The target is a DUF6894 family protein from an unclassified Methylobacterium.

Target sequence: MPRFHFNVYDGRTTIDQVGTDLNNLNEAKLEAIWLAGRMISENFEHICSCAEWRLEVADDQGLVMIRLDFSVVMSPVRPVSEKSRIDQS

Starting nanobody: QVQLVESGGGLVQAGGSLRLSCAASGSISNAYLMGWYRQAPGKQRELVAAIYRVGIINYADSVKGRFTLSRDNAKNTVYLQMNSLKPEDTAVYYCNVNLGRDYWGQGTQVTVSS

Modelled complex:
Amino acid sequence: MPRFHFNVYDGRTTIDQVGTDLNNLNEAKLEAIWLAGRMISENFEHICSCAEWRLEVADDQGLVMIRLDFSVVMSPVRPVSEKSRIDQS
Amino acid sequence: QVQLVESGGGLVQAGGSLRLSCAASGSISNAYLMGWYRQAPGKQRELVAAIYRVGIINYADSVKGRFTLSRDNAKNTVYLQMNSLKPEDTAVYYCNVNLGRDYWGQGTQVTVSS
Repeated sequence: MPRFHFNVYDGRTTIDQVGTDLNNLNEAKLEAIWLAGRMISENFEHICSCAEWRLEVADDQGLVMIRLDFSVVMSPVRPVSEKSRIDQS
Repeated sequence: QVQLVESGGGLVQAGGSLRLSCAASGSISNAYLMGWYRQAPGKQRELVAAIYRVGIINYADSVKGRFTLSRDNAKNTVYLQMNSLKPEDTAVYYCNVNLGRDYWGQGTQVTVSS
């Protein structure tokens, strides 16, 4: 069975040193999606303050096989306050 | 259908230790998640520690380095070792196991006196 490491980067770094034996890459993808969903929902306030949240699935050689990214992007539909607009001109 | 029974709570002085146990009525070897949550009076329930099926353990920042989560699949039991307890750790502690859906224990009271 191939072994996969699930590394989480959420402003902190959690490295999966041991890894998990799974049947194939598709199983690793499904596992990663479930894990990401659970962690994001349980730490949503931290996620909102984090510049970027990602989960990488790597093999034993360190090759990243799967990357999940989660971010919140605010629309730039209008300028900030009048004071900020003056500073930008 | 899994029932979870917490034990090991109680009254302890600050700086002391407690070990919580959560016994499951069925196999937990394939659980997506096993862990502990807590709720203090007037506060929202918060994650304390969880172990995911892929072996990653997530600790709340407030307990990291003091609490240790472990599991015994042969006994269908998950443990929380709580060291260096502080009054702010006072809460009801709930066991949680996800086997496709979340199962919750009834809770066990932990009270840390100064």

The structures here are computed, so every effect on binding is a prediction rather than a measurement.

What happens if the binder changes leucine 33 to serine in CDR1 and isoleucine 56 to valine in CDR2? Predicted affinity is lower, and the starting nanobody remains the working design. Leu33 rests against the target's Trp34 and Arg38, which the small serine only grazes, while position 56 trades target Phe6 for Met39. Lost nonpolar packing is a plausible cost.

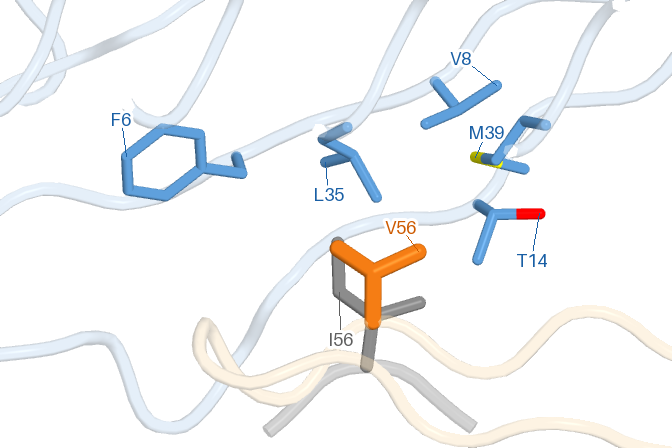
Isoleucine 56 to valine, with the old side chain gray, the new one orange and target residues, including Phe6 and Met39, blue. Dashes in these pictures mark polar contacts in a single prediction; some don't hold up in repeat predictions, and the text doesn't count them.

How about arginine 53 to isoleucine in CDR2, with asparagine 96 to leucine in CDR3? This mutant also has lower predicted affinity. Arg53 forms a salt bridge with target Glu31, and Asn96 hydrogen-bonds to target Arg38. Hydrocarbon side chains can do neither, which may explain the loss, though the mutant cannot be placed reliably on the target.

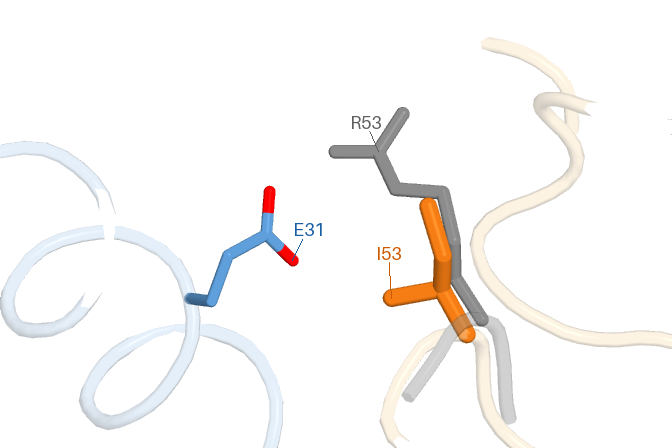
Arginine 53 to isoleucine, beside target Glu31.

Suppose the mutations are leucine 33 to valine and isoleucine 56 to leucine? Predicted affinity is higher, and this becomes the working design. Val33 keeps its contact with target Trp34, Leu56 lies against target Thr14, Asp16 and Met39 instead of Phe6, and binder Asn58 gains a hydrogen bond to target Arg12. Both positions stay nonpolar, so a better fit of shape may be responsible.

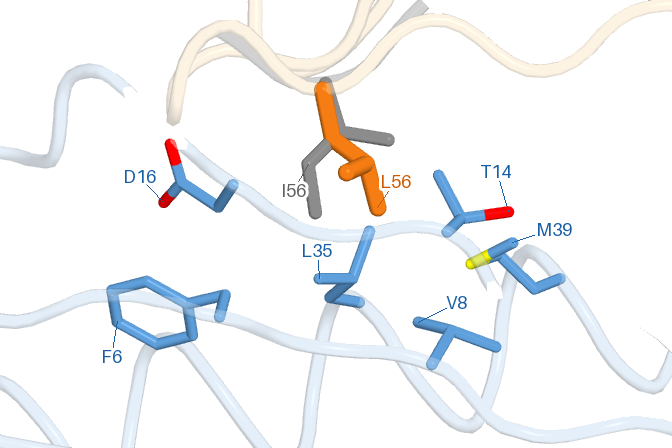
Isoleucine 56 to leucine, among target Phe6, Thr14, Asp16 and Met39.

What follows from tyrosine 52 to phenylalanine and valine 54 to asparagine, both in CDR2? The result is much lower predicted affinity. In the working design, Tyr52 touches target Leu35 and Met39, while Val54 meets target Phe6 and Glu31 and makes a backbone hydrogen bond to Thr20. The mutant has no dependable pose to show what replaces these contacts.

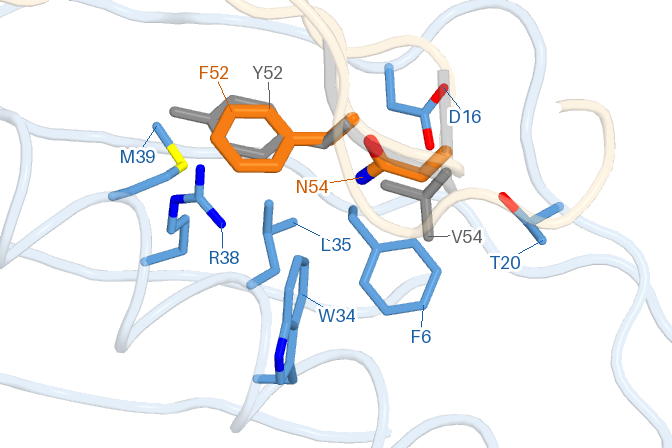
Tyrosine 52 to phenylalanine and valine 54 to asparagine, near target Phe6, Leu35 and Met39.

And if valine 54 to asparagine comes with asparagine 30 to arginine in CDR1? Again predicted affinity is far lower. Asn30 has no lasting target contact, and the mutant's placement is uncertain. It is tempting to blame Asn54, but neither mutant tests it alone.

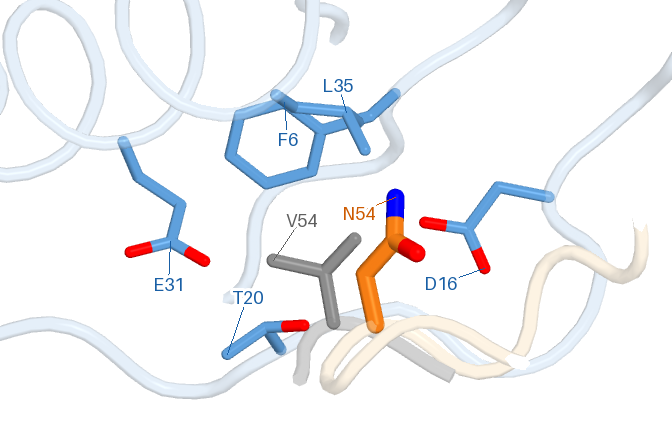
Valine 54 to asparagine, near target Phe6, Thr20 and Glu31.

Where does tyrosine 52 to phenylalanine lead when paired with arginine 53 to lysine? It leads to much lower predicted affinity. Phe52 contacts target Trp34, Leu35, Arg38 and Met39, and Lys53 keeps the salt bridge to target Glu31. Binder Asn58 loses its hydrogen bond to target Arg12, but other contacts appear, so the interface does not readily explain so large a drop.

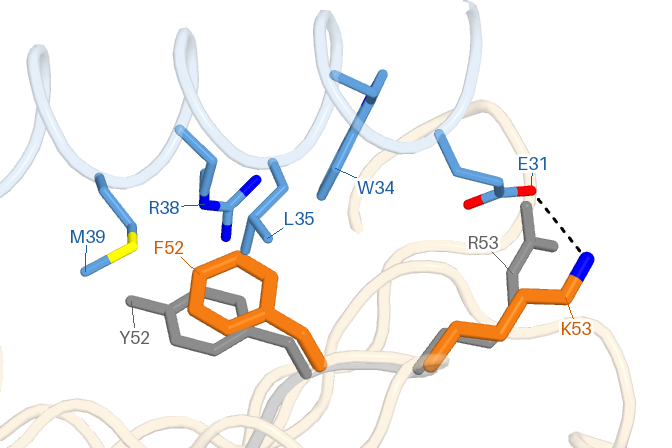
Tyrosine 52 to phenylalanine and arginine 53 to lysine, with target Glu31, Leu35 and Arg38.

What would you expect from tyrosine 32 to arginine in CDR1, together with valine 54 to asparagine? Predicted affinity is much higher, and both mutations join the working design. Arg32 leans on target Trp34, as the tyrosine does, and its positive charge adds a salt bridge to target Glu31. Asn54 hydrogen-bonds to the backbone of target Phe6 and sits against Phe6 and Asp16. Contacts change elsewhere too, with binder Leu56 reaching target Val8. Since Asn54 also appears in two losing mutants, its value seems to depend on its partner.

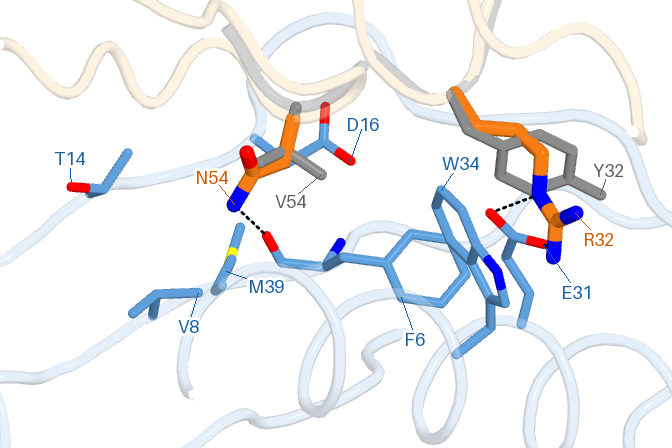
Tyrosine 32 to arginine and valine 54 to asparagine near target Phe6, Glu31 and Trp34, with the old binder laid onto the new pose.

What do tyrosine 52 to aspartate and leucine 56 to arginine do? They leave predicted affinity far lower. Tyr52 now lies along target Leu35, Arg38 and Met39 and hydrogen-bonds to Glu42, while Leu56 covers target Val8, Thr14 and Met39. No trustworthy pose emerges, but charges probably suit this largely nonpolar surface poorly.

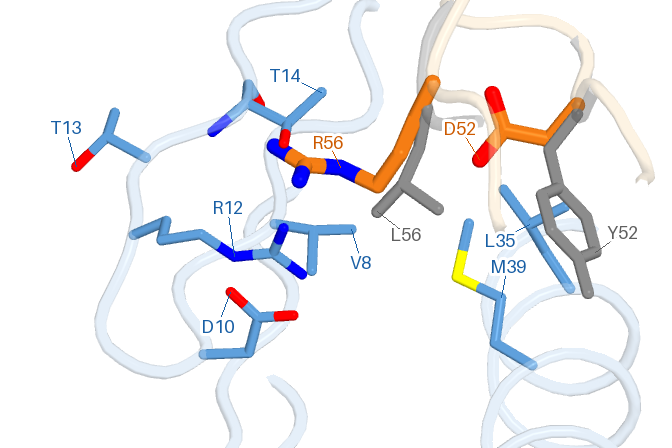
Tyrosine 52 to aspartate and leucine 56 to arginine, overlaid on the earlier pose near target Val8, Leu35 and Met39.

How does the binder respond to valine 33 to glutamine plus asparagine 58 to glutamine in CDR2? Its predicted affinity is much lower. Position 33 leaves target Trp34 to hydrogen-bond with Arg38, and position 58 leaves target Asn43 to bond with the backbone of Met39. Meanwhile, binder Tyr52 and Asn96 lose their hydrogen bonds to target Glu42 and Arg38, respectively. The longer side chains may win new bonds at the expense of the existing fit.

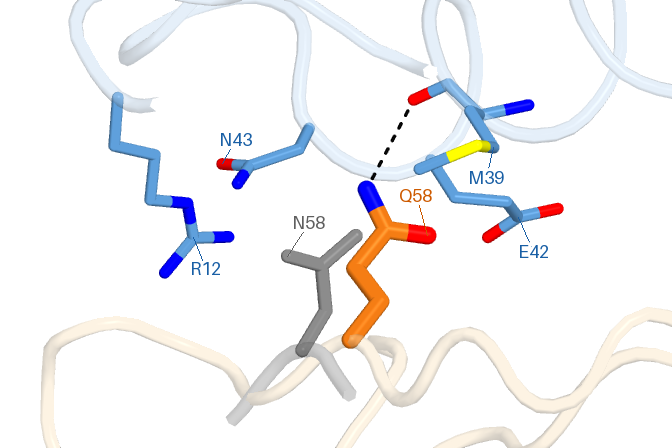
Asparagine 58 to glutamine, with target Arg12, Met39, Glu42 and Asn43.

What if tyrosine 52 to threonine accompanies asparagine 54 to valine? Predicted affinity comes out far lower. Threonine lacks the ring that spans the target helix, and valine lacks the amide for bonding to the backbone of target Phe6. Either could matter, but the mutant's pose is unresolved.

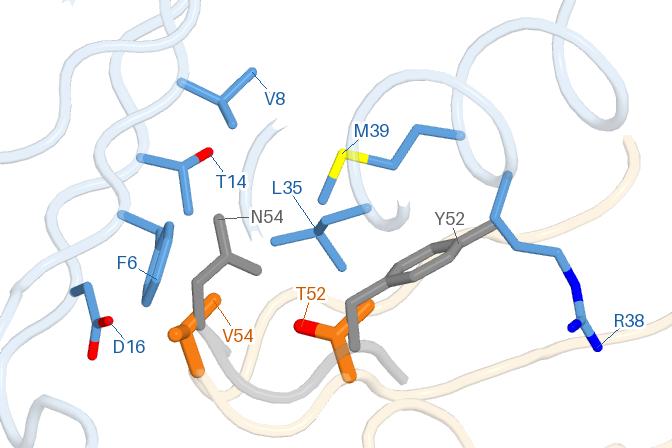
Tyrosine 52 to threonine and asparagine 54 to valine, overlaid on the earlier pose near target Phe6, Leu35 and Arg38.

How do arginine 32 to leucine and valine 33 to glutamine fare? This pair gives much lower predicted affinity. Leucine cannot keep the salt bridge to target Glu31, and glutamine replaces a compact nonpolar neighbor of target Trp34. With no reliable placement, these remain possible causes only.

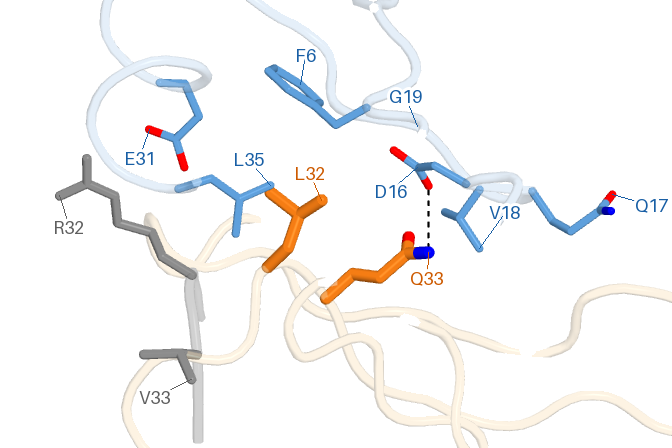
Arginine 32 to leucine and valine 33 to glutamine, with target Phe6, Glu31 and Leu35.

What about tyrosine 52 to aspartate, this time with leucine 56 to methionine? Once more, predicted affinity is far lower. Methionine preserves the nonpolar character of position 56, so suspicion falls on removing the Tyr52 ring from target Leu35, Arg38 and Met39. The modeled complex is too uncertain to confirm this.

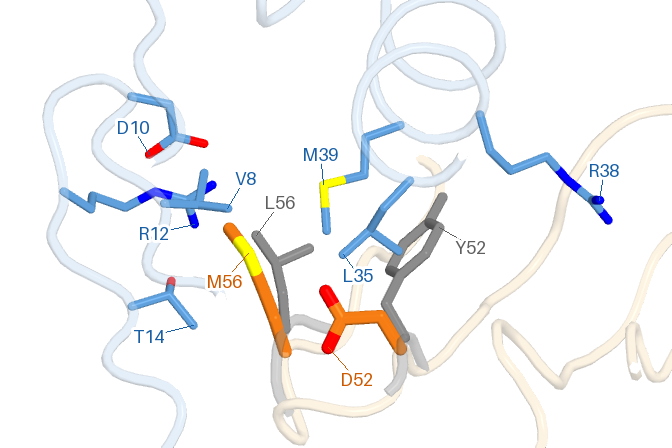
Tyrosine 52 to aspartate and leucine 56 to methionine, overlaid on the earlier pose near target Val8, Arg38 and Met39.

What comes of asparagine 30 to arginine with arginine 53 to lysine? The mutant has higher predicted affinity and becomes the working design. Lys53 retains the salt bridge to target Glu31 while adding contact with Phe6 and a hydrogen bond to Thr20. Arg30, like the asparagine, finds no steady partner. The contacts point to lysine, although it is not tested alone and belongs to a losing mutant when paired with Phe52.

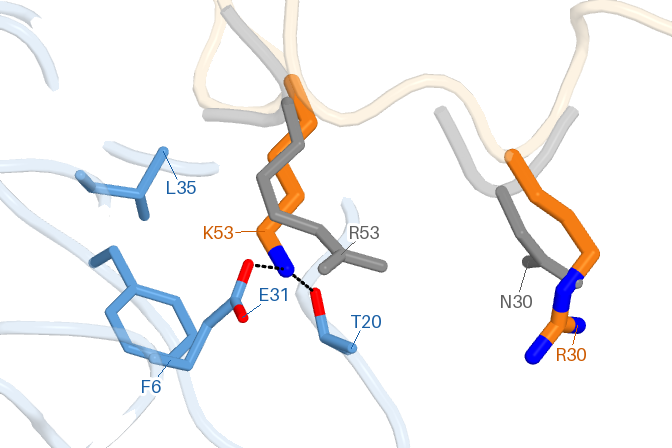
Asparagine 30 to arginine and arginine 53 to lysine, with target Phe6, Thr20 and Glu31.

Suppose a mutant carries arginine 32 to serine and asparagine 54 to aspartate? Its predicted affinity is much lower. Serine gives up the charge that pairs with target Glu31, and aspartate would put a negative charge beside target Asp16. Both explanations are inferences, as no convincing pose is found.

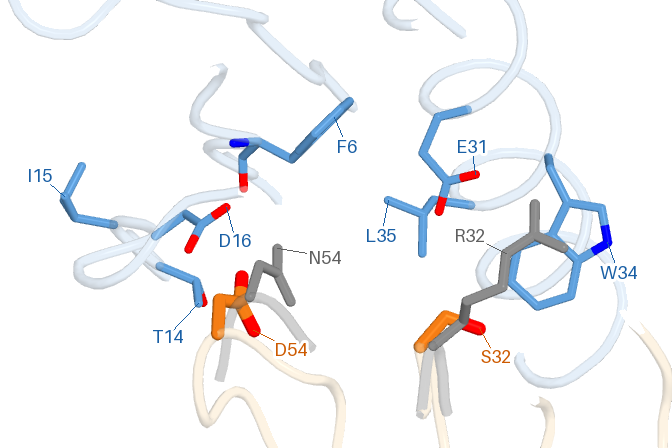
Arginine 32 to serine and asparagine 54 to aspartate, overlaid on the earlier pose near target Asp16, Glu31 and Trp34.

What is the effect of arginine 32 to aspartate and asparagine 96 to lysine? Far lower predicted affinity results. The mutant's position is unclear, but in the working design's pose Asp32 would face target Glu31 and Lys96 would face target Arg38. A salt bridge and a hydrogen bond would thus give way to likely repulsions.

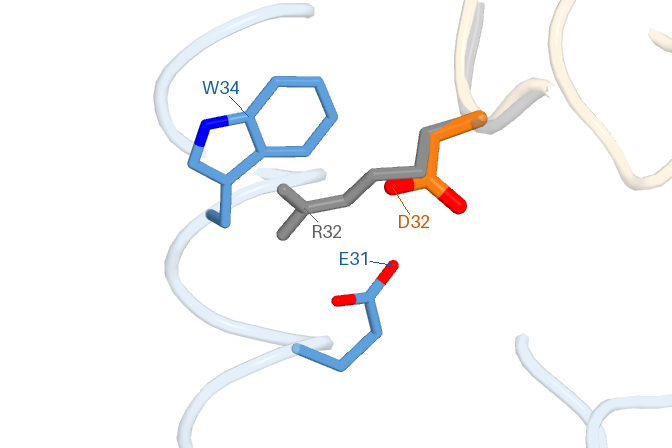
Arginine 32 to aspartate, overlaid on the earlier pose beside target Glu31 and Trp34.

And asparagine 54 to valine with its CDR2 neighbor, glycine 55 to arginine? Predicted affinity is much lower here too. Val54 still touches target Phe6, but a backbone hydrogen bond to target Thr20 replaces the bond to Phe6. Arg55 merely brushes target Asp16 and Val18 through Thr20. The binder shifts, perhaps to accommodate the bulky arginine, and its Leu47, Tyr52 and Lys53 lose contact with target Glu42, Arg38 and Phe6, respectively.

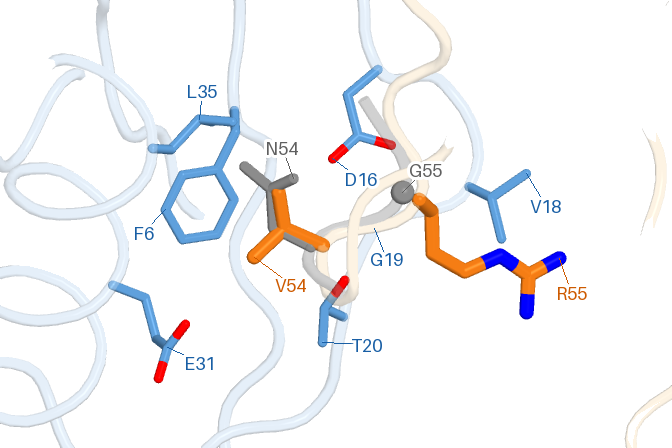
Asparagine 54 to valine and glycine 55 to arginine near target Phe6, Asp16 and Thr20, with the old binder laid onto the new pose.

How does tyrosine 52 to phenylalanine combine with leucine 56 to proline? Together they yield far lower predicted affinity. Tyr52 rests on target Arg38 and Met39, and Leu56 on target Val8 and Thr14. Phenylalanine drops the hydroxyl, while proline shortens the reach and may distort CDR2, but there is no credible pose to check.

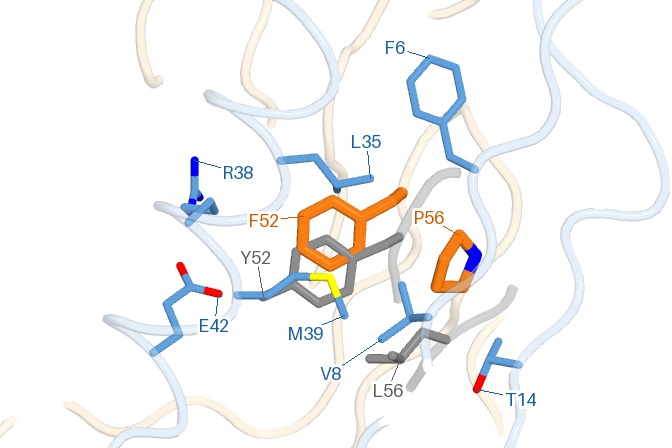
Tyrosine 52 to phenylalanine and leucine 56 to proline, with target Val8, Thr14, Arg38 and Met39.

The best design overall therefore carries Arg30, Arg32, Val33, Lys53, Asn54 and Leu56. Its predicted affinity is much higher than the starting nanobody's, and its interface is modeled with confidence.

Final sequence: QVQLVESGGGLVQAGGSLRLSCAASGSISRARVMGWYRQAPGKQRELVAAIYKNGLINYADSVKGRFTLSRDNAKNTVYLQMNSLKPEDTAVYYCNVNLGRDYWGQGTQVTVSS

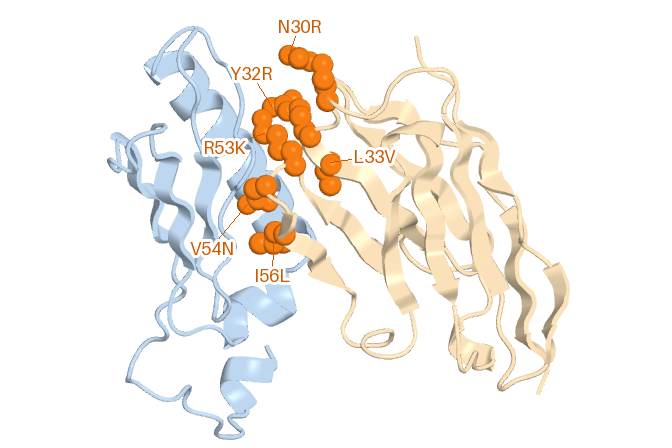
The final complex, with the target pale blue, the binder pale orange and side chains that differ from the start as orange spheres.

So what does this target want from a binder? The predictions favor positive side chains around target Glu31, with arginine at binder position 32, which also touches target Trp34, and lysine at 53. Alongside Arg32, they favor asparagine at 54 to bond with the backbone of target Phe6. They also favor tyrosine at 52 against target Arg38 and Met39, leucine at 56 against target Val8 and Thr14, and a compact nonpolar residue at 33. Among the binder's retained polar contacts, Asn96 and Asp102 hold target Arg38, Asn58 bonds to target Arg12 and Asn43, and framework Tyr37 bonds to target Glu42.

The predictions disfavor like charges facing target Asp16, Glu31 or Arg38, as well as the mutants with arginine at binder position 55, proline at 56 or any tested replacement of Tyr52, even phenylalanine. Because every mutation comes in a pair, these preferences are best read as belonging to combinations of residues.